# Fitting a nanobody to the helices and strands of a DUF1330 protein

A phenylalanine projects from a helix of this target, a bacterial DUF1330 domain-containing protein, with charged residues for neighbors and nonpolar strand residues nearby. Here a nanobody is fitted to that mixed surface. All structures and binding outcomes are computational predictions, and none comes from an assay.

Target sequence: MGVIMRIIQQFDPAYEREFMALEKQFDALEKQRPDYPKGKRMQPISGGEPAHSLIWQYEFPDLETAYQTLNFFSGDDGHEDLFRQQVAFIRLVKIEFYKSLDF

Starting nanobody: QVQLVESGGGLVQAGGSLRLSCAASGRTFSALNMAWFRQAPGKEREFVAAVFSNGRTDYADSVKGRFTISRDNAKNTVFLQMNSLKPEDTAVYYCAAIFGYFRVVAAGLYNYWGQGTQVTVSS

Folding the sequences together gives this model.
Amino acid sequence: MGVIMRIIQQFDPAYEREFMALEKQFDALEKQRPDYPKGKRMQPISGGEPAHSLIWQYEFPDLETAYQTLNFFSGDDGHEDLFRQQVAFIRLVKIEFYKSLDF
Amino acid sequence: QVQLVESGGGLVQAGGSLRLSCAASGRTFSALNMAWFRQAPGKEREFVAAVFSNGRTDYADSVKGRFTISRDNAKNTVFLQMNSLKPEDTAVYYCAAIFGYFRVVAAGLYNYWGQGTQVTVSS
């Protein structure tokens, strides 16, 4: 049974261009590295998250693998260098885990 | 959800030591970045120390060499050993956590918080 992880970043609307420019660099890093999961990026149209949010989402085989991926992100200097720049534009980061249900 | 409970606060003379503990609920502890923040009356919360899910640590300049953060994943507990305490260390100390994604430490980024434990350092 799979686990979906969402990384939710609520950004300052005044800096949307700057936030998204850095997010494109994260996307490039993911595409260049076979060791990076290639998550789906979304913005809310409606729902519980503010409109100025970015959601990155990926499905893992289990929760342990999702946890290992988080540790990989925080241990990767390339990721951290980009995040240190992006954090200036972020109001909140949330990480959520969902069990995939198979009826 | 993650619930955090601090303990070990108290009154101590300058130059003394205290050890704070933070017990975390649930089975997610090994994936959490854990941190201590403190807040003195009339001041904003400030970062003290962090221990990341990968074991790496970070410290505020004001406490380097005096404070040591550690974690015991078997006991779901984070510790803050505070040595050579000064009156300016007087504050409510908060344990905080977020699932590891980054190493940046800022109070606004942490999702889970304890209720706090008072540390008072007398002259």
């Amino acid at each position: 049974m799979g686990v979906i992880m969402r990384i939710i970043q609520q950004f300052d609307p005044a800096y949307e261009r700057e936030f998204m420019a850095l997010e494109k660099q994260f996307d490039a890093l993911e595409k260049q590295r076979p060791d990076y999961p290639k998550g789906k990026r979304m913005q809310p149209i409606s729902g519980g998250e503010p409109a100025h949010s970015l959601i990155w989402q990926y499905e893992f085989p289990d929760l342990e693998t999702a946890y290992q991926t988080l540790n990989f992100f925080s241990g990767d200097d390339g990721h951290e260098d980009l995040f240190r720049q992006q954090v200036a534009f972020i109001r909140l980061v949330k990480i959520e885990f969902y069990k995939s249900l198979d009826f | 959800q993650v619930q955090l409970v601090e303990s070990g606060g108290g009154l101590v003379q300058a130059g003394g030591s205290l050890r704070l503990s933070c017990a975390a609920s649930g089975r997610t502890f090994s994936a959490l970045n854990m941190a201590w923040f403190r807040q003195a009356p009339g001041k904003e919360r400030e970062f003290v120390a962090a221990v990341f899910s990968n074991g790496r640590t970070d410290y505020a300049d004001s406490v380097k060499g005096r404070f040591t953060i550690s974690r015991d994943n078997a006991k779901n507990t984070v510790f803050l050993q505070m040595n050579s305490l000064k009156p300016e260390d007087t504050a409510v100390y908060y344990c905080a956590a977020i699932f590891g994604y980054f190493r940046v430490v800022a109070a606004g980024l942490y999702n889970y918080w304890g209720q706090g434990t008072q540390v008072t350092v007398s002259s």

Numbering runs sequentially along each chain, without an antibody scheme. A script makes each mutant by substituting nanobody residues in the baseline, the best design so far. Of the three binding loops, CDR1 to CDR3, the third supplies most starting contacts.

## CDR3 and the nonpolar center

The first mutant combines Thr28→Leu, Gly100→Ala, Arg103→Lys and Leu109→Ile. Thr28 rests on target Tyr67, Arg103 forms a salt bridge with target Asp77, and the other two only graze the surface. The set is computed to be strongly unfavorable. No reliable pose emerges, so the cause is unclear.

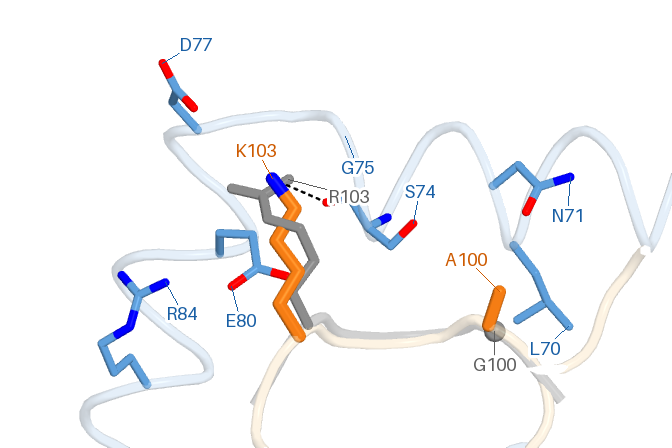
Arg103→Lys and Gly100→Ala near target Asn71 and Asp77, with old side chains gray, new ones orange and target residues blue. In every panel, a dashed line is a polar contact in that particular model; the description keeps to bonds found in a majority of the models.

Ser53→Trp and Tyr101→Leu replace a hydrogen-bond partner of target Asn71 and a ring nestled among target Ile7, Leu70, Phe73, His79, Phe83 and Ile95. The pair is expected to hurt. Its placement is uncertain, and neither substitution can be blamed alone.

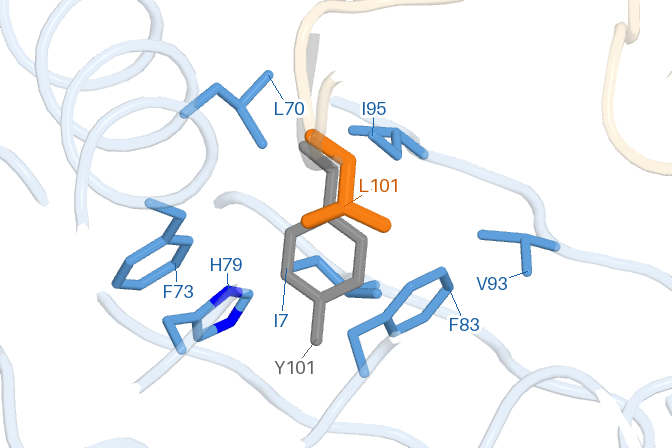
Tyr101→Leu among target Ile7, Leu70, Phe73 and Ile95.

Next come Phe99→Trp and Asn111→Gln. Phe99 lies against target Ile95 and Phe97, while Asn111 hydrogen-bonds to the backbone of target Val93. Together they are expected to hurt badly, with no dependable structure to show why.

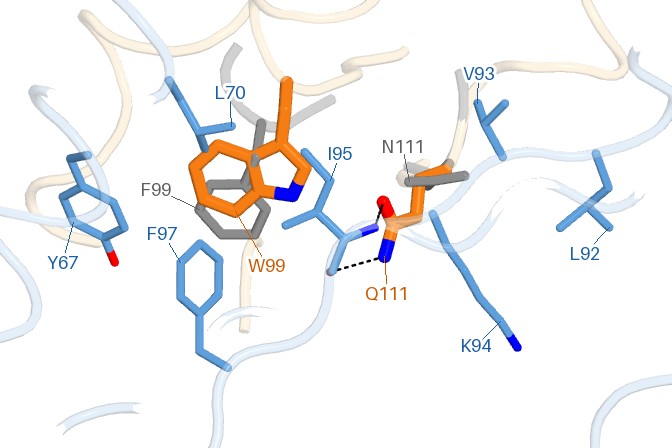
Phe99→Trp and Asn111→Gln beside target Val93, Ile95 and Phe97.

Phe102→Tyr adds a hydroxyl to a ring touching target Phe83 and Val93. This is computed to be unfavorable. The pose is unresolved, but a polar group may be costly among these greasy neighbors.

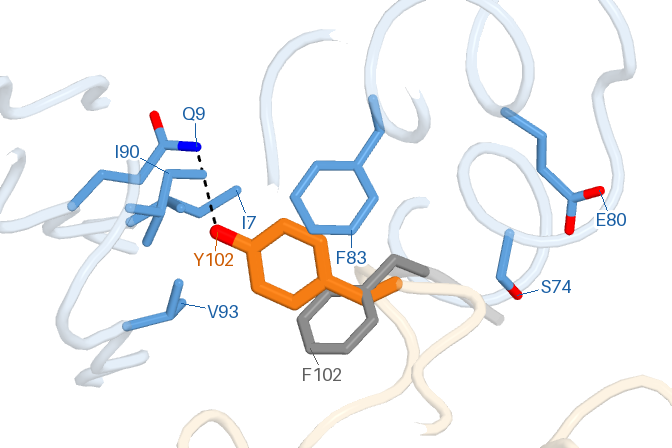
Phe102→Tyr near target Phe83 and Val93.

Tyr101→Asp puts a short acid where the ring meets target Ile7, Leu70 and their neighbors. The substitution is computed to be strongly unfavorable. No convincing pose remains, plausibly because burying a charge strips away its water without compensation.

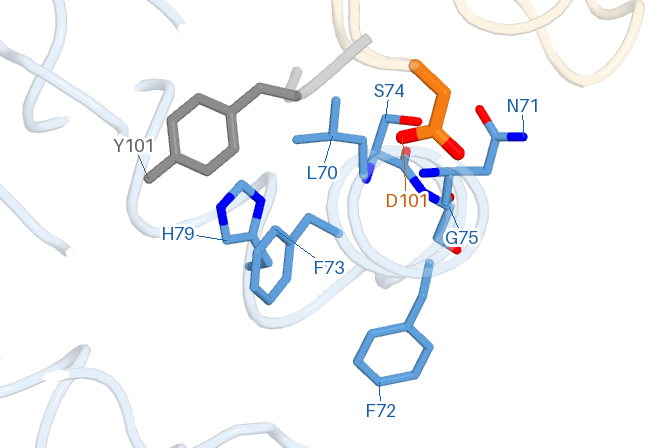
Tyr101→Asp laid onto the baseline pose, near target Leu70, Phe73 and His79.

Phe102→Ile trades the ring against target Phe83 and Val93 for a branched hydrocarbon. It is expected to hurt, and the placement is uncertain. Taken with the tyrosine result, this suggests a preference for a flat, wholly nonpolar ring.

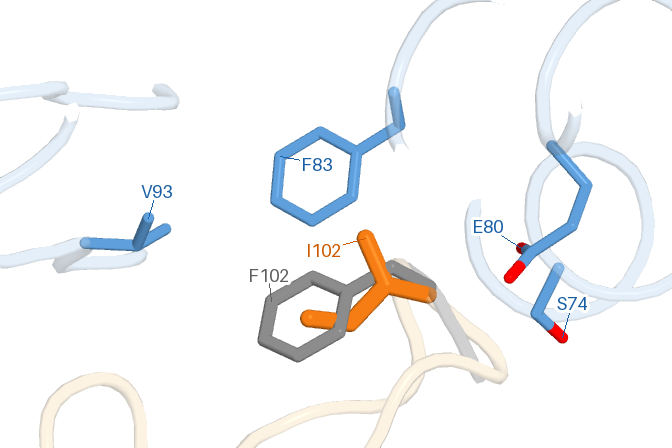
Phe102→Ile near target Phe83 and Val93.

Tyr101→Leu returns in the nonpolar cluster, now with Gly108→Gln, where glycine just brushes target Arg91. This pair is computed to be favorable and replaces the starting design as the baseline.

Leu101 keeps contact with target Ile7, Leu70, Phe73 and Ile95 and adds a backbone hydrogen bond to target Ser74. Gln108 leans on target Arg91, and binder Arg103 gains a salt bridge with target Glu80. Leucine probably preserves the burial that aspartate cannot, though its own contribution is not isolated.

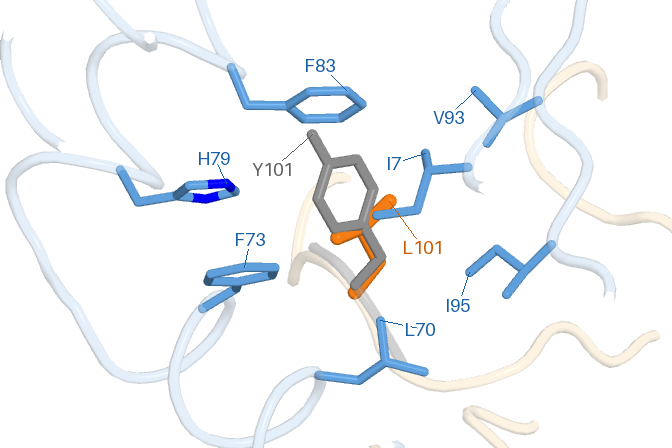
Tyr101→Leu surrounded by target Ile7, Leu70, Phe73 and Ile95.

## The strand edge and its neighbors

Asn111→Gln lengthens an amide that bonds to the backbone of target Val93 and touches target Lys94. The substitution is expected to help and is carried forward. Gln111 still touches Lys94 but bonds to the backbone of target Ile95, while binder Gln108 pairs backbone to backbone with Val93. The extra reach may let the loop settle along the strand.

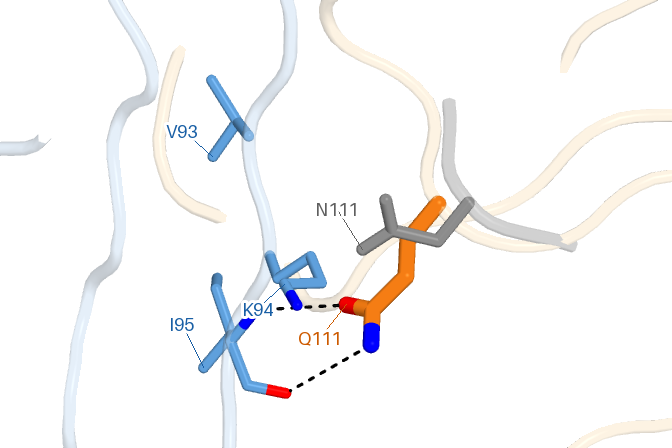
Asn111→Gln alongside target Val93, Lys94 and Ile95.

Asn54→Tyr and Gly100→Asn alter residues that skim target Asn71. With them come Gln108→Phe and Leu109→Trp, at positions resting on target Ile90 and Arg91, and on target Phe83, Val87 and Ile90, respectively. The combination is expected to hurt greatly. It yields no trustworthy pose, perhaps because every substitution adds bulk.

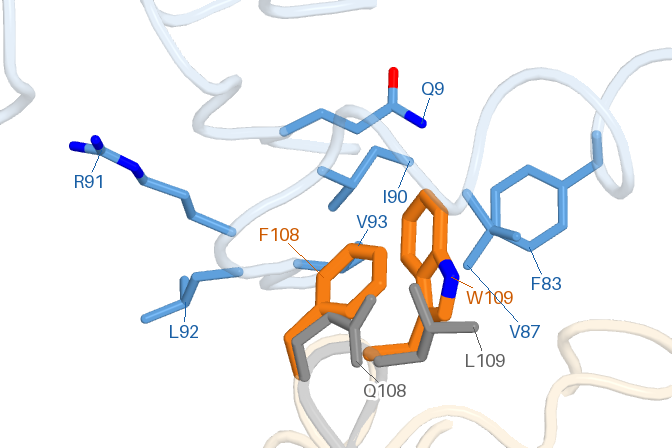
Leu109→Trp and Gln108→Phe laid onto the baseline pose, near target Phe83, Val87 and Arg91.

Another mutant carries Ile98→Gly, Leu101→Ile, Leu109→Lys and Gln111→His. Ile98, Leu101 and Gln111 all contact target Ile95, and Leu109 covers target Phe83 and Val87. The result is computed to be strongly unfavorable, with no settled pose. Lysine's charge on a nonpolar patch is one possible cause.

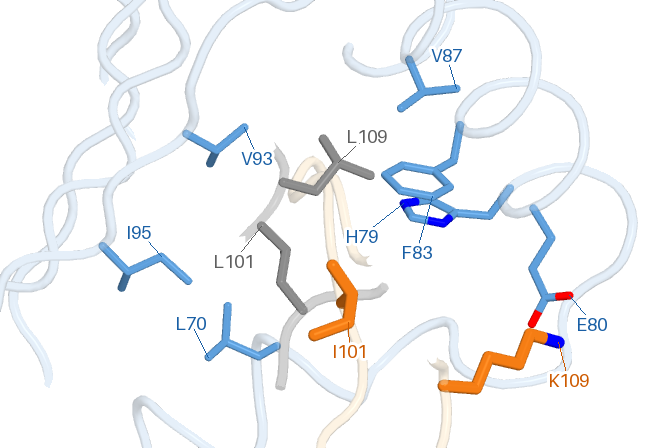
Leu101→Ile and Leu109→Lys with target Leu70, Phe83, Val87 and Ile95.

Phe99→Arg, Gly100→Asp, Leu101→Trp and Phe102→Tyr rewrite a stretch spanning target Tyr67, Leu70, Phe83 and Phe97. This is expected to hurt severely. The complex cannot be placed reliably, but added charge and bulk seem ill suited to this largely nonpolar surface.

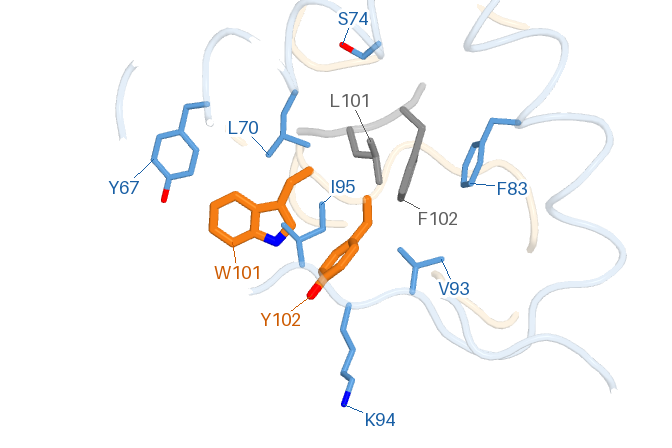
Leu101→Trp and Phe102→Tyr near target Leu70, Phe83 and Val93.

## The helical face

Ala31→Asn, Ser53→Trp, Phe99→Trp and Val104→Gln involve all three loops. On the target, Ala31 meets Tyr67, Ser53 now only grazes Asn71, Phe99 touches Tyr67 and Phe97, and Val104 contacts Phe83, Arg84 and Val87. The mutant is computed to be favorable and becomes the baseline.

Trp99 spreads across target Tyr67, Leu70, Ile95 and Phe97. Trp53 lies on target Asn71 and hydrogen-bonds to target Ser74, while Gln104 keeps valine's contacts and adds a bond to target Glu80. Broader packing with polar anchors may explain the gain. Both tryptophans also appear in earlier unfavorable mutants, so their company seems to matter.

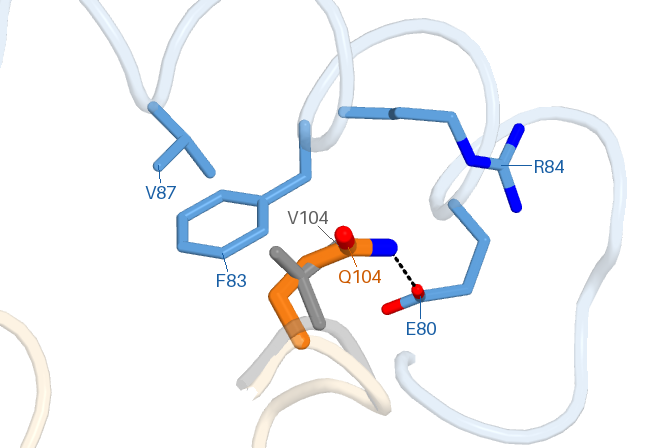
Val104→Gln beside target Glu80, Phe83, Arg84 and Val87.

Trp53→Thr, Ala106→Pro, Ala107→Pro and Gln111→Glu change the ring on target Asn71, two alanines with little or no contact, and the amide bonded to target Ile95. They are computed to be strongly unfavorable. Thr53 scarcely reaches the helix, and Glu111 and binder Ile98 lose their hold on the strand. These losses probably outweigh Pro106's packing against target Val87.

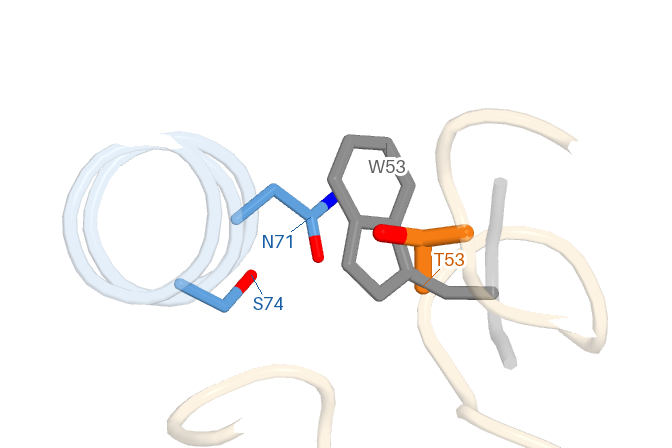
Trp53→Thr near target Asn71 and Ser74.

Gly100→Tyr and Leu109→Pro replace a glycine whose backbone bonds to target Ser74 and a leucine on target Phe83, Val87 and Ile90. The pair is expected to hurt considerably, and no clear pose results. Tyrosine could crowd the helix, or proline could distort the loop.

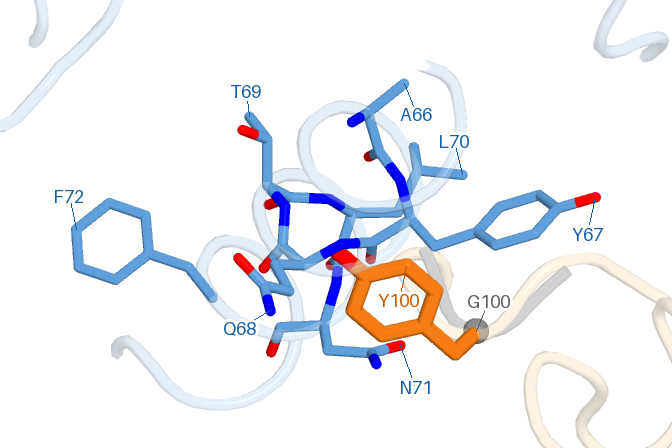
Gly100→Tyr laid onto the baseline pose, near target Tyr67, Leu70 and Asn71.

Ile98→Ala trims a side chain touching target Val93 and Ile95, while Arg103→Leu removes the salt bridge to target Asp77. These substitutions are expected to help, and both are kept.

Ala98 makes no steady contact, but Leu103 rests on target Ser74 and Glu80 and retains the backbone bond to Glu80. Binder Asn31 and Gly100 gain backbone bonds to target Asn71. An exposed salt bridge is often worth little, so a better seating on the helix may repay its loss.

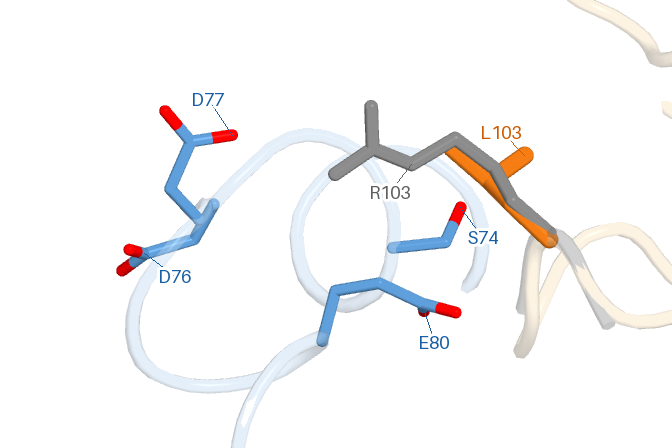
Arg103→Leu near target Ser74, Asp77 and Glu80.

Trp53→Gln and Leu103→Tyr exchange the ring on target Asn71 and Ser74 and the leucine on target Ser74 and Glu80. This mutant is computed to be strongly unfavorable. Tyr103 keeps leucine's contacts, and Gln53 bonds to Asn71 instead of Ser74. Binder Asn31 and Gly100 lose their backbone bonds to Asn71, suggesting a disturbed polar network.

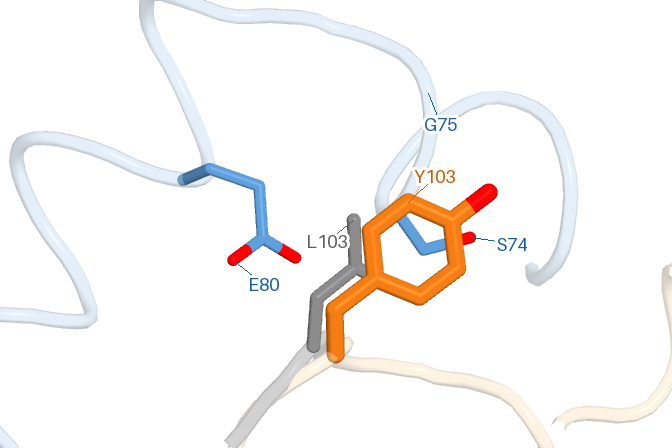
Leu103→Tyr beside target Ser74, Gly75 and Glu80.

Asn31→Gln, Trp53→His and Gly100→Asn alter residues gathered around target Asn71, while Gln104→Asn shortens the partner of target Glu80. The set is expected to hurt. His53 still bonds to target Ser74 and Asn100 bonds to Asn71, but Gln31 loses Asn71 and Asn104 loses target Glu80 and Arg84. Amide length may matter as much as chemistry here.

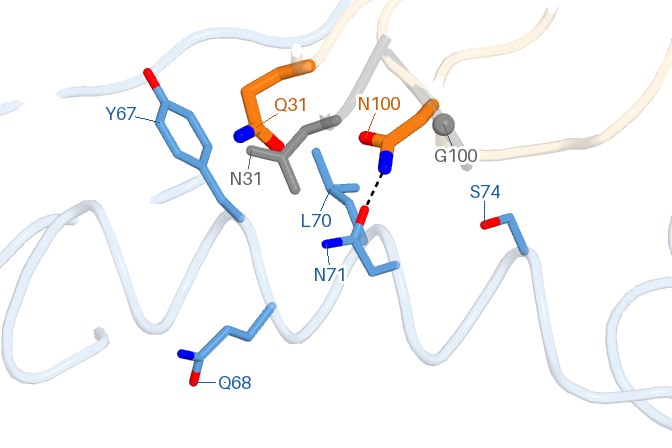
Gly100→Asn and Asn31→Gln near target Tyr67, Leu70 and Asn71.

Trp53→Phe and Gly100→Asp change two residues that each contact target Asn71 and Ser74. The pair is computed to be unfavorable. Phe53 stays on Asn71 but lacks the ring NH to bond with Ser74, and Asp100 and binder Asn31 no longer bond to Asn71. The thinner network is a likely cause.

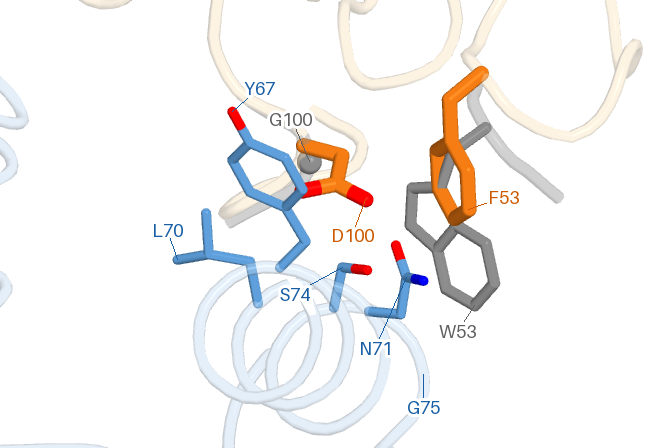
Gly100→Asp and Trp53→Phe with target Leu70, Asn71 and Ser74.

## The whole interface

The best design is the baseline formed when Ile98→Ala and Arg103→Leu are added. It also carries Ala31→Asn, Ser53→Trp, Phe99→Trp, Tyr101→Leu, Val104→Gln, Gly108→Gln and Asn111→Gln. It is computed to be far more favorable than the start, with a confidently predicted interface.

Final nanobody: QVQLVESGGGLVQAGGSLRLSCAASGRTFSNLNMAWFRQAPGKEREFVAAVFWNGRTDYADSVKGRFTISRDNAKNTVFLQMNSLKPEDTAVYYCAAAWGLFLQVAAQLYQYWGQGTQVTVSS

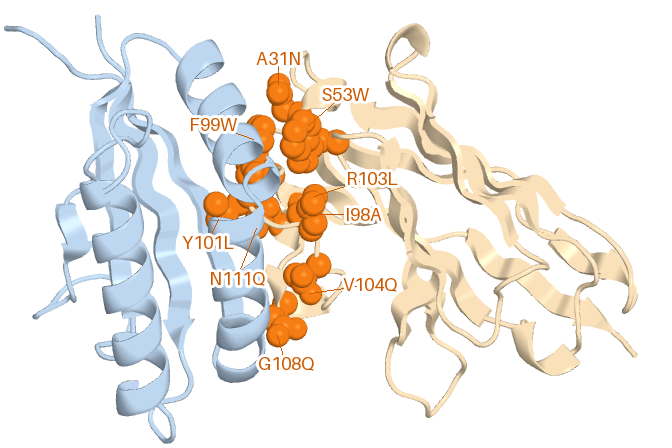
The final complex, with the target pale blue, the nanobody pale orange and side chains that differ from the start as orange spheres.

The predictions favor a nonpolar center on the binder: a broad aromatic at 99 over target Tyr67 and Phe97, leucine at 101 among target Ile7, Leu70, Phe73 and Ile95, and Phe102 and Leu109 against target Phe83.

Around it, they favor well-placed hydrogen bonds. Binder Asn31, Trp53 and the backbone of Gly100 engage target Asn71 and Ser74. Binder Gln104 reaches target Glu80 beside an uncharged Leu103, and Gln108 and Gln111 hold the target's strand backbone.

The clearest things to avoid are aspartate at binder position 101 and tyrosine or isoleucine at 102, each tested alone. Replacing Gly100, Leu109 or Trp53 is also consistently computed to be unfavorable, although that evidence comes only from combined substitutions.